# Minibinder edits against a cyanobacterial DUF1830 protein

The target is a DUF1830 domain-containing protein from Cyanophyceae.

Target sequence: MAQMSAALFDERFEQILCGYVNTTRQVQILRIANPISSWFERVIFPGQRILFFALPITYLEIYSSEIPSTVLMDKILCDRLRINS

Starting binder: DEDNGEMFVEGDLLIFKTKNRAFVYDIEEKVPSILSNDGDLIPLDALNWDKDLSPKTRRGARAFLRRLKEWLAKQ

Co-folded model of the target and the binder:
Amino acid sequence: MAQMSAALFDERFEQILCGYVNTTRQVQILRIANPISSWFERVIFPGQRILFFALPITYLEIYSSEIPSTVLMDKILCDRLRINS
Amino acid sequence: DEDNGEMFVEGDLLIFKTKNRAFVYDIEEKVPSILSNDGDLIPLDALNWDKDLSPKTRRGARAFLRRLKEWLAKQ
Repeated sequence: MAQMSAALFDERFEQILCGYVNTTRQVQILRIANPISSWFERVIFPGQRILFFALPITYLEIYSSEIPSTVLMDKILCDRLRINS
Repeated sequence: DEDNGEMFVEGDLLIFKTKNRAFVYDIEEKVPSILSNDGDLIPLDALNWDKDLSPKTRRGARAFLRRLKEWLAKQ
């Protein structure tokens, strides 16, 4: 019970807060390396914003969702996605 | 320390960022949330705080809601 909740909200050492917006008209699949946990992915619709913590030297991978297979469309250094004002 | 954080606006979001957490108020939808490790915004009122949040995270959530109230009063 507490273990499952703690896994969703564990501390994120030495990470930056990043943001990304799907500015295309296509559904995208994002994959984000998390050094504390395994890779995770999110489906992001056109116009949708996602926030995430990441190490600045890792990459956000952006895949197309087009059938029959997903295709890697871009890799963006997470440091370039930093949102701190 | 989860009580110490930066509060700033990014797009339509008011963000309270501590060292290891982010709390987010969607200004348009008026929903305060916490950013999960999976990148999901989970509304704070959808959580059982005693069950779902650590004591440290609860302190951060309370600090966020206090600062949000102050921010809203100035709008």

All structures and binding outcomes here are computed predictions, not measurements.

## Leu13Trp, Asn20Tyr and Asp38Asn

The Leu13Trp, Asn20Tyr and Asp38Asn variant shows better predicted binding and becomes the parent, the design on which further edits are made. On binder strand 2, Trp13 keeps leucine's contact with target Leu51 and adds Arg49, whose long side chain suits a broad ring. In the binder's loops, Tyr20 trades packing against target Glu11 and Arg12 for a hydrogen bond to Arg12, while Asn38 stays peripheral. The binder shifts, and its Arg21 loses hydrogen bonds to the target backbone. No single edit can take the credit.

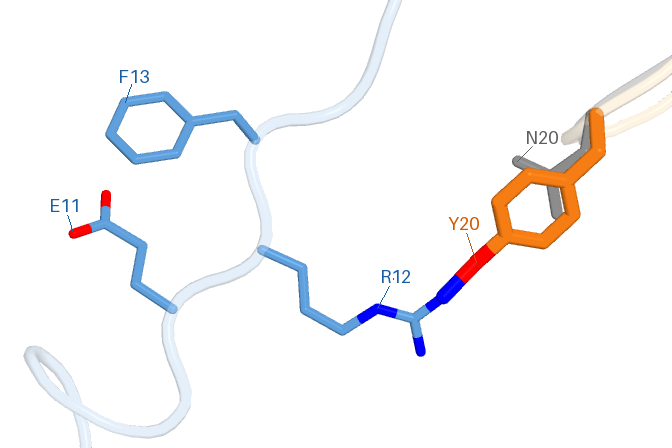
Asn20Tyr, with the old side chain gray, the new one orange, and target Glu11, Arg12 and Phe13 blue. These views use one predicted model apiece and draw its polar contacts as dashes; the description keeps to bonds found in a majority of the models.

## Glu10Tyr, Lys17His and Leu35Val

Under Glu10Tyr, Lys17His and Leu35Val, predicted binding is worse, so the parent stays. On binder strand 1, Glu10 only grazes the target, whereas Tyr10 lies against target Gly19, Arg49, Leu51 and Ile83 and hydrogen-bonds to the target's Tyr20 backbone. Binder His17 keeps lysine's partners, but the shorter Val35 on strand 4 loses target Phe53. The pose moves, and binder Gly39 loses its backbone hydrogen bond to target Arg42. These losses may outweigh what the ring adds.

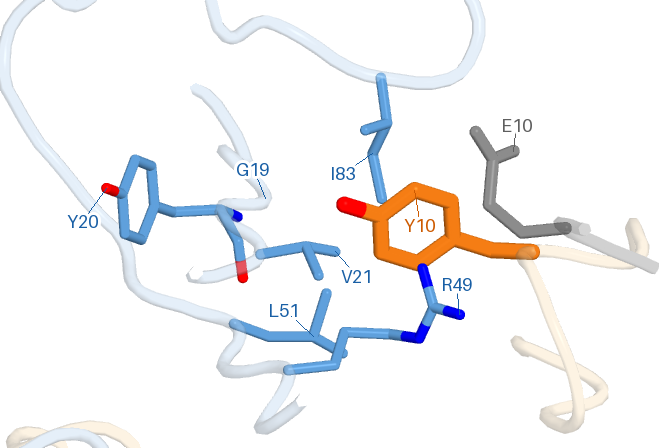
Glu10Tyr beside target Gly19, Tyr20, Arg49, Leu51 and Ile83.

## Phe8Leu, Glu10Phe and Lys56Ser

Together, Phe8Leu, Glu10Phe and Lys56Ser are predicted to make the design bind better, and all are kept. Binder Phe10 settles onto target Gly19, Tyr20, Val21, Arg49, Leu51 and Ile83, a largely nonpolar patch that plausibly suits a phenyl ring better than a carboxylate. Binder Leu8 retains target Ile83 and exchanges Asn84 for Ser85. Helix position 56 has no lasting contact before or after. The pose shifts, with binder Trp13 gaining target Ile50 and binder Lys17 leaving target Phe53.

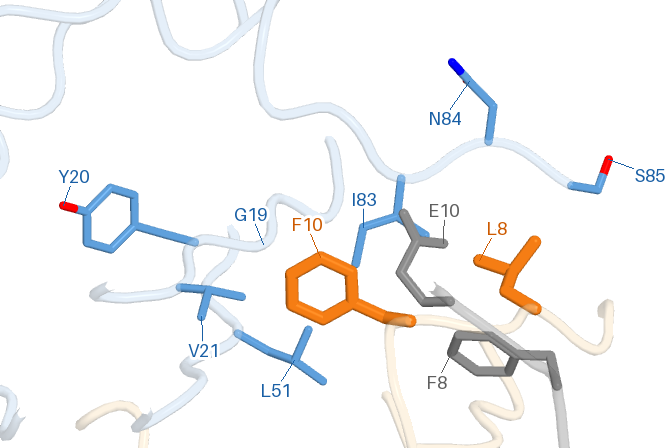
Glu10Phe and Phe8Leu with target Gly19, Tyr20, Val21, Leu51 and Ile83 to Ser85.

## Gly11Gln, Ile15Met and Tyr20Asn

The Gly11Gln, Ile15Met and Tyr20Asn variant shows much poorer modelled binding and is dropped. Binder Gln11 reaches from its loop to target Val21 and Arg49, and Met15 on binder strand 2 extends beyond target Leu51 to Leu17 and Ile83. Binder Asn20 gives up packing against target Glu11, Arg12 and Phe13 for a backbone hydrogen bond to Arg12. Binder Trp13 also loses target Ile50, and binder Gly39 its bond to target Arg42, suggesting that the new contacts come at the expense of the overall fit.

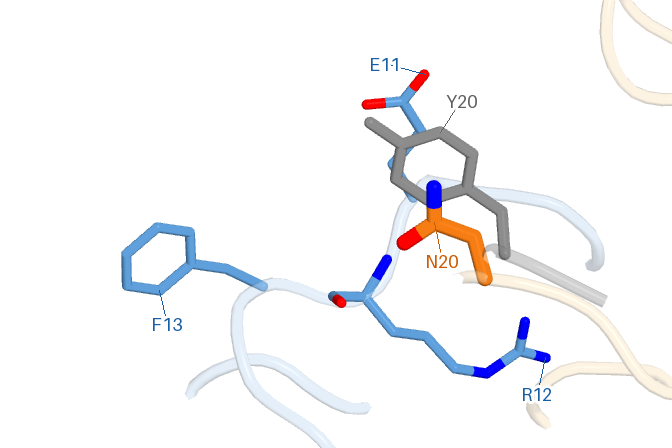
Tyr20Asn next to target Glu11, Arg12 and Phe13.

## Glu6Met, Leu8Phe and Leu35Gln

Under Glu6Met, Leu8Phe and Leu35Gln, computed binding is far worse, and the parent stands. Binder Leu35 rests against target Leu51 and Phe53; glutamine keeps Leu51 and hydrogen-bonds to its backbone but loses Phe53. Placing an amide on this greasy surface may cost more in lost hydration than the bond repays. On binder strand 1, Met6 remains marginal and Phe8 touches target Asn84 instead of Ser85.

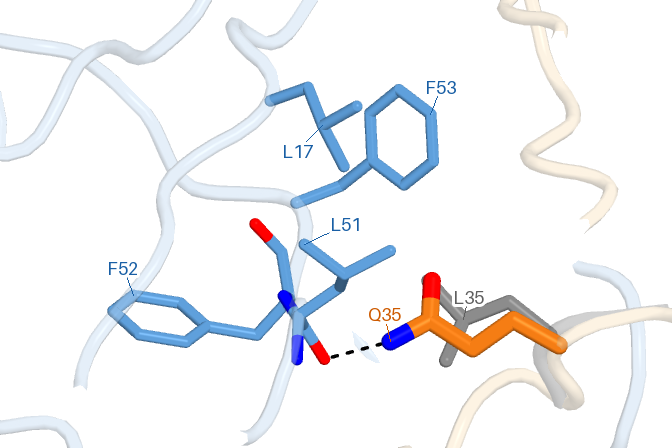
Leu35Gln with target Leu17, Leu51, Phe52 and Phe53.

## Gly39Ala

Gly39Ala makes the design bind better in the prediction and is carried forward. On binder strand 5, alanine preserves the backbone hydrogen bond to target Arg42, and its methyl group meets target Phe40 and Ile50. As the only edit in this step, it accounts for the gain, probably by filling a small hydrophobic space without disturbing the backbone.

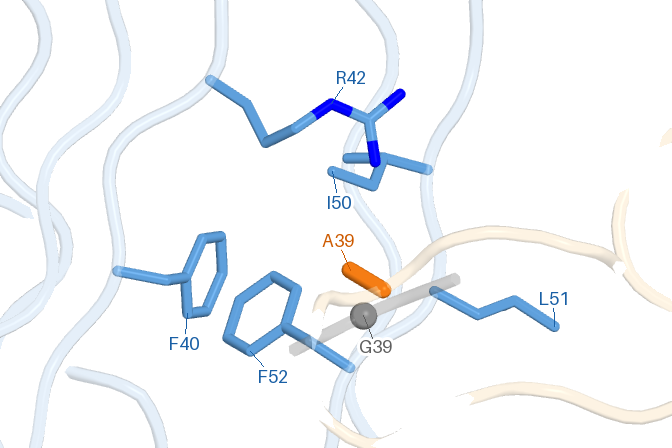
Gly39Ala among target Phe40, Arg42 and Ile50.

## Asp12Glu, Ile15Val and Ala39Gly

The Asp12Glu, Ile15Val and Ala39Gly variant shows poorer predicted binding and is not kept. Binder loop position 12 still only brushes target Arg49, and binder Val15 holds target Leu51 as isoleucine does. Glycine at 39 gives up target Phe40 and Ile50, although binder Leu8 picks up target Asn84. Given the previous step, the missing methyl is a likely cause.

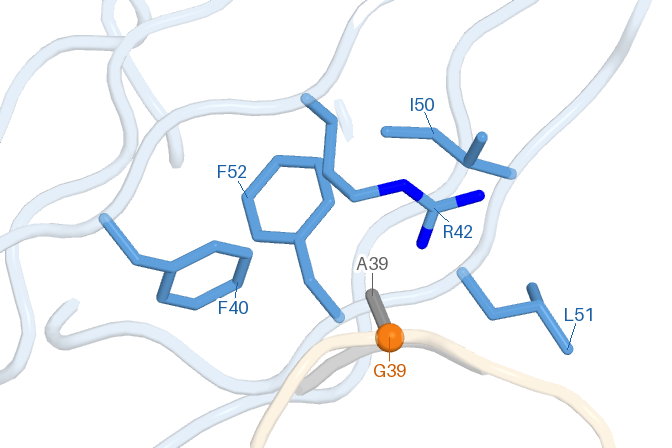
Ala39Gly facing target Phe40, Arg42 and Ile50.

## Gly11Trp

Under Gly11Trp, predicted binding is far worse, and the edit is discarded. Binder Gly11 sits in the loop between strands 1 and 2, just within reach of target Arg49. The variant cannot be placed reliably, so its contacts offer no explanation. The turn may need glycine's backbone freedom or lack room for a large side chain, either of which also fits the Gln11 variant.

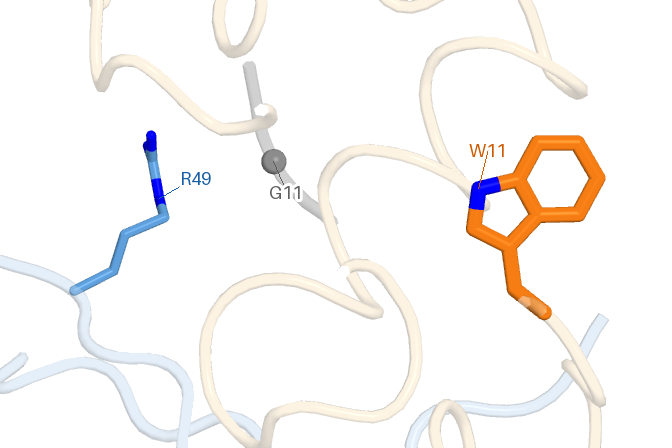
Gly11Trp overlaid on the parent's pose, near target Arg49.

## Phe10Asn, Ile15Phe and Ala39Ile

Phe10Asn, Ile15Phe and Ala39Ile are expected to make the design bind far worse, and none is retained. No dependable bound structure emerges. Judging from the parent, asparagine removes the ring covering the patch around target Val21, while the other edits add bulk beside target Leu51, Phe40 and Ile50. Lost packing and crowding are both possible.

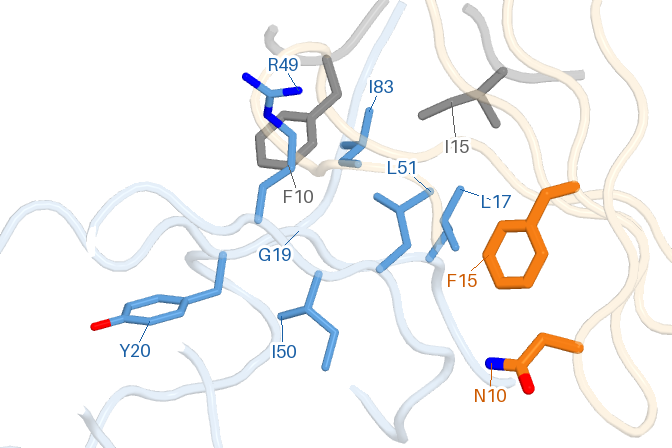
Phe10Asn and Ile15Phe superimposed on the parent's pose, with target Leu17, Tyr20, Arg49, Leu51 and Ile83.

## Lys17Ile

The Lys17Ile variant shows much poorer computed binding, leaving the parent in place. Lys17 on binder strand 2 leans on target Leu17, and with isoleucine the binder's placement becomes uncertain. A nonpolar partner does not guarantee that a more hydrophobic residue helps. Lysine's flexible reach or its charge may matter, but the contacts do not settle this.

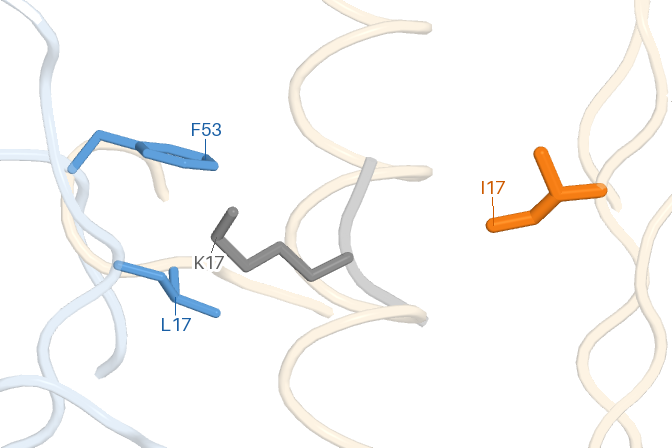
Lys17Ile laid onto the parent's pose beside target Leu17 and Phe53.

## Phe10Met, Asn38Asp and Ala39Asp

Under Phe10Met, Asn38Asp and Ala39Asp, modelled binding is far worse, and the edits are dropped. Binder Met10 keeps target Gly19, Tyr20 and Arg49 but loses Val21, Leu51 and Ile83. Binder Asp39 leaves target Phe40 and Ile50 for a salt bridge with Arg12, contact with Phe52 and a hydrogen bond to the Phe53 backbone. The backbone bond to target Arg42 passes to binder Asp38. The new polar contacts apparently fail to replace the lost hydrophobic ones.

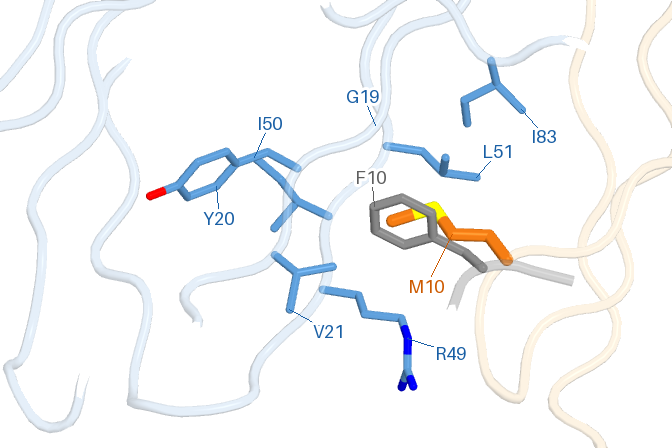
Phe10Met with target Gly19, Tyr20, Val21, Arg49, Leu51 and Ile83.

## Leu8Phe, Ala39Gly and Glu70Lys

Leu8Phe, Ala39Gly and Glu70Lys make the design bind worse in the model, so the parent is unchanged. Binder Gly39 again forfeits target Phe40 and Ile50, which probably contributes. Binder Phe8 swaps target Ser85 for Asn84, and binder Phe10 slips off target Tyr20. Helix position 70 makes no stable contact with either charge.

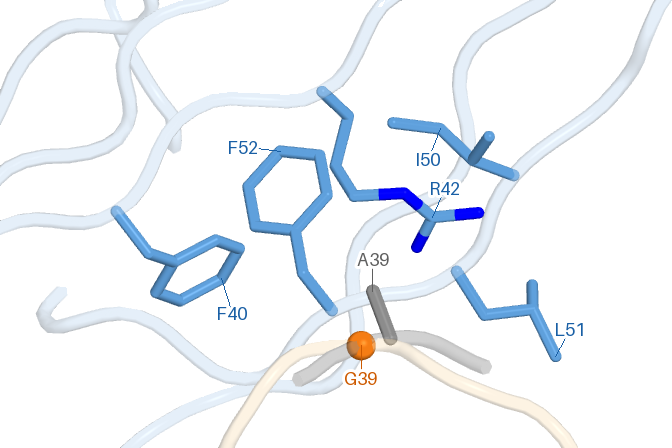
Ala39Gly alongside target Phe40, Arg42 and Ile50 to Phe52.

## Asn38Tyr

The Asn38Tyr variant shows much poorer predicted binding and is set aside. Binder Asn38 only skims target Phe40 and Arg42, and the variant has no trustworthy pose, so contacts do not explain the drop. A bulky ring might disturb the loop leading into binder Ala39.

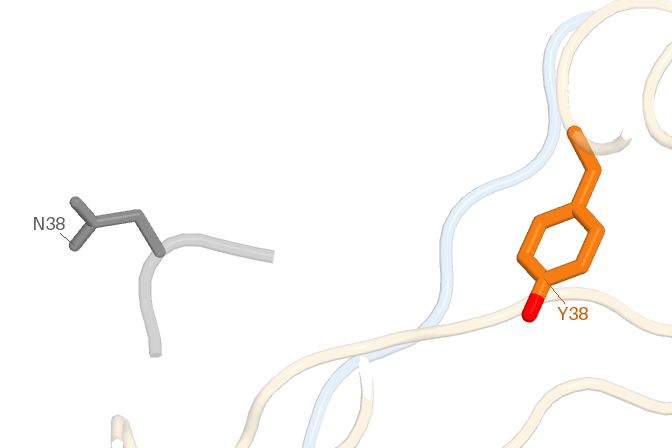
Asn38Tyr overlaid on the parent's pose, with no target residue near enough to draw.

## Phe10Ile

Under Phe10Ile, computed binding is worse, and phenylalanine stays. Isoleucine holds target Arg49 and Ile83 but no longer reaches Gly19, Tyr20, Val21 or Leu51. Elsewhere, binder Leu8 loses target Ser85 and binder Leu35 gains target Phe52. This single edit suggests that hydrophobicity alone is not enough at position 10, where a flat ring spans more surface than a branched chain.

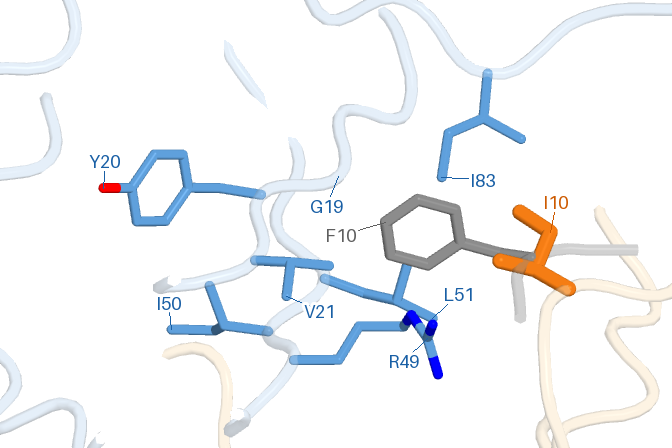
Phe10Ile with target Gly19, Tyr20, Val21, Arg49, Leu51 and Ile83.

## Phe10Gln, Ile15Trp and Arg21Ile

Phe10Gln, Ile15Trp and Arg21Ile are predicted to make the design bind far worse and are not adopted. The modelled complex is too uncertain to read. Losing the binder's Phe10 ring probably hurts, and tryptophan may be too large where binder Ile15 meets target Leu51. Binder loop residue Arg21 has only a glancing contact with target Phe53 in the parent.

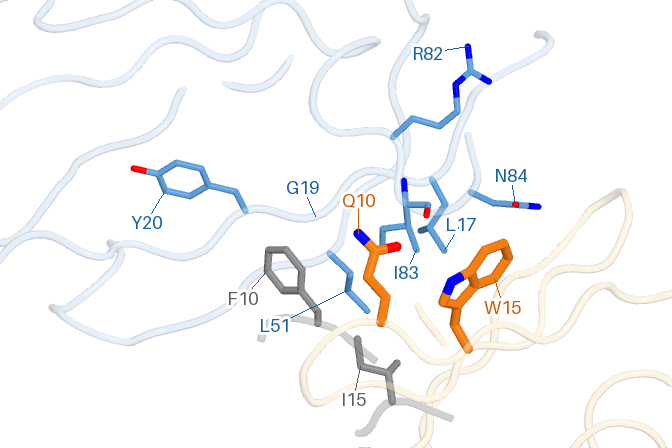
Phe10Gln and Ile15Trp near target Leu17, Gly19, Tyr20, Leu51 and Ile83.

## Phe10Trp, Val24Tyr and Asn38Asp

The Phe10Trp, Val24Tyr and Asn38Asp variant shows much poorer modelled binding and is rejected. Binder Trp10 keeps all of phenylalanine's partners and adds a backbone hydrogen bond to target Arg49, while binder positions 24, on strand 3, and 38 remain at the fringe. However, binder Leu8 loses target Ile83 and binder Trp13 loses target Ile50. The larger ring may displace its neighbours, though the other edits could also be responsible.

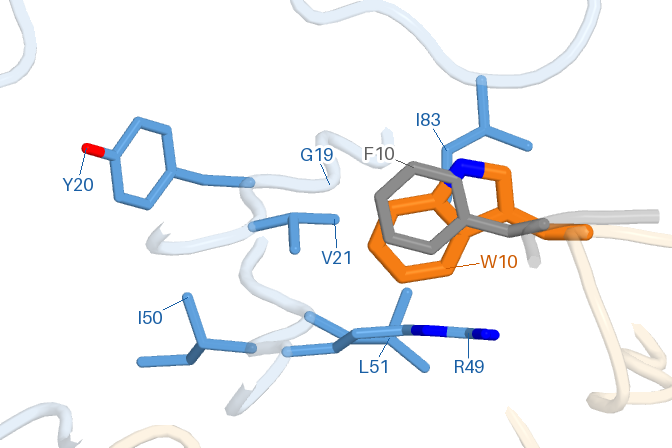
Phe10Trp among target Gly19, Tyr20, Val21, Arg49, Ile50, Leu51 and Ile83.

## The final design and what the target favors

The best design is the one produced by the Gly39Ala step. It carries Phe8Leu, Glu10Phe, Leu13Trp, Asn20Tyr, Asp38Asn, Gly39Ala and Lys56Ser, has a confidently modelled interface, and is predicted to bind far better than the start.

Final binder: DEDNGEMLVFGDWLIFKTKYRAFVYDIEEKVPSILSNNADLIPLDALNWDKDLSPSTRRGARAFLRRLKEWLAKQ

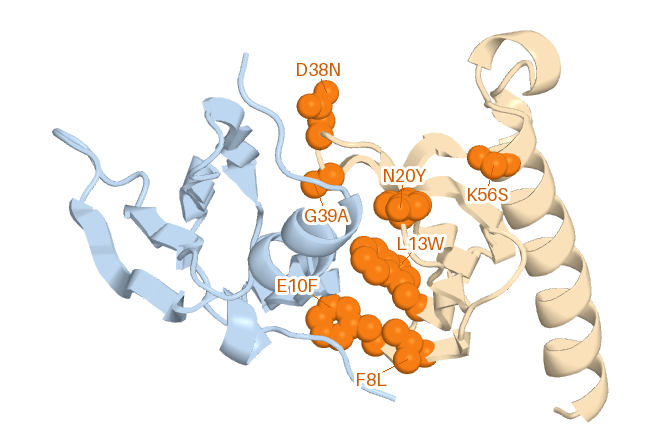
The final complex, with the target pale blue, the binder pale orange and side chains that differ from the start as orange spheres.

The predictions favor a binder that covers the target's nonpolar strand surface with closely fitted side chains. The clearest evidence is for phenylalanine at binder position 10, spanning the patch around target Val21, Leu51 and Ile83, and alanine at 39, tucked against target Phe40 and Ile50.

The favored design also surrounds target Leu51 with binder Trp13, Ile15 and Leu35, sets binder Leu8 against target Ile83, and places binder Ala22 against target Leu17 and Phe53, although these residues are not tested singly. At binder position 17, lysine is preferred to isoleucine. The polar anchor is target Arg42, which takes a backbone hydrogen bond from binder Ala39 and a salt bridge from binder Asp40.

The predictions disfavor large rings at binder loop positions 11 and 38, despite how little those positions touch the target. Less certainly, because the edits come in groups, they disfavor polar residues at 10, aromatics at 15, shorter or polar residues at 35, and bulky or charged ones at 39. Extra contacts alone do not ensure better predicted binding, especially when existing packing is lost.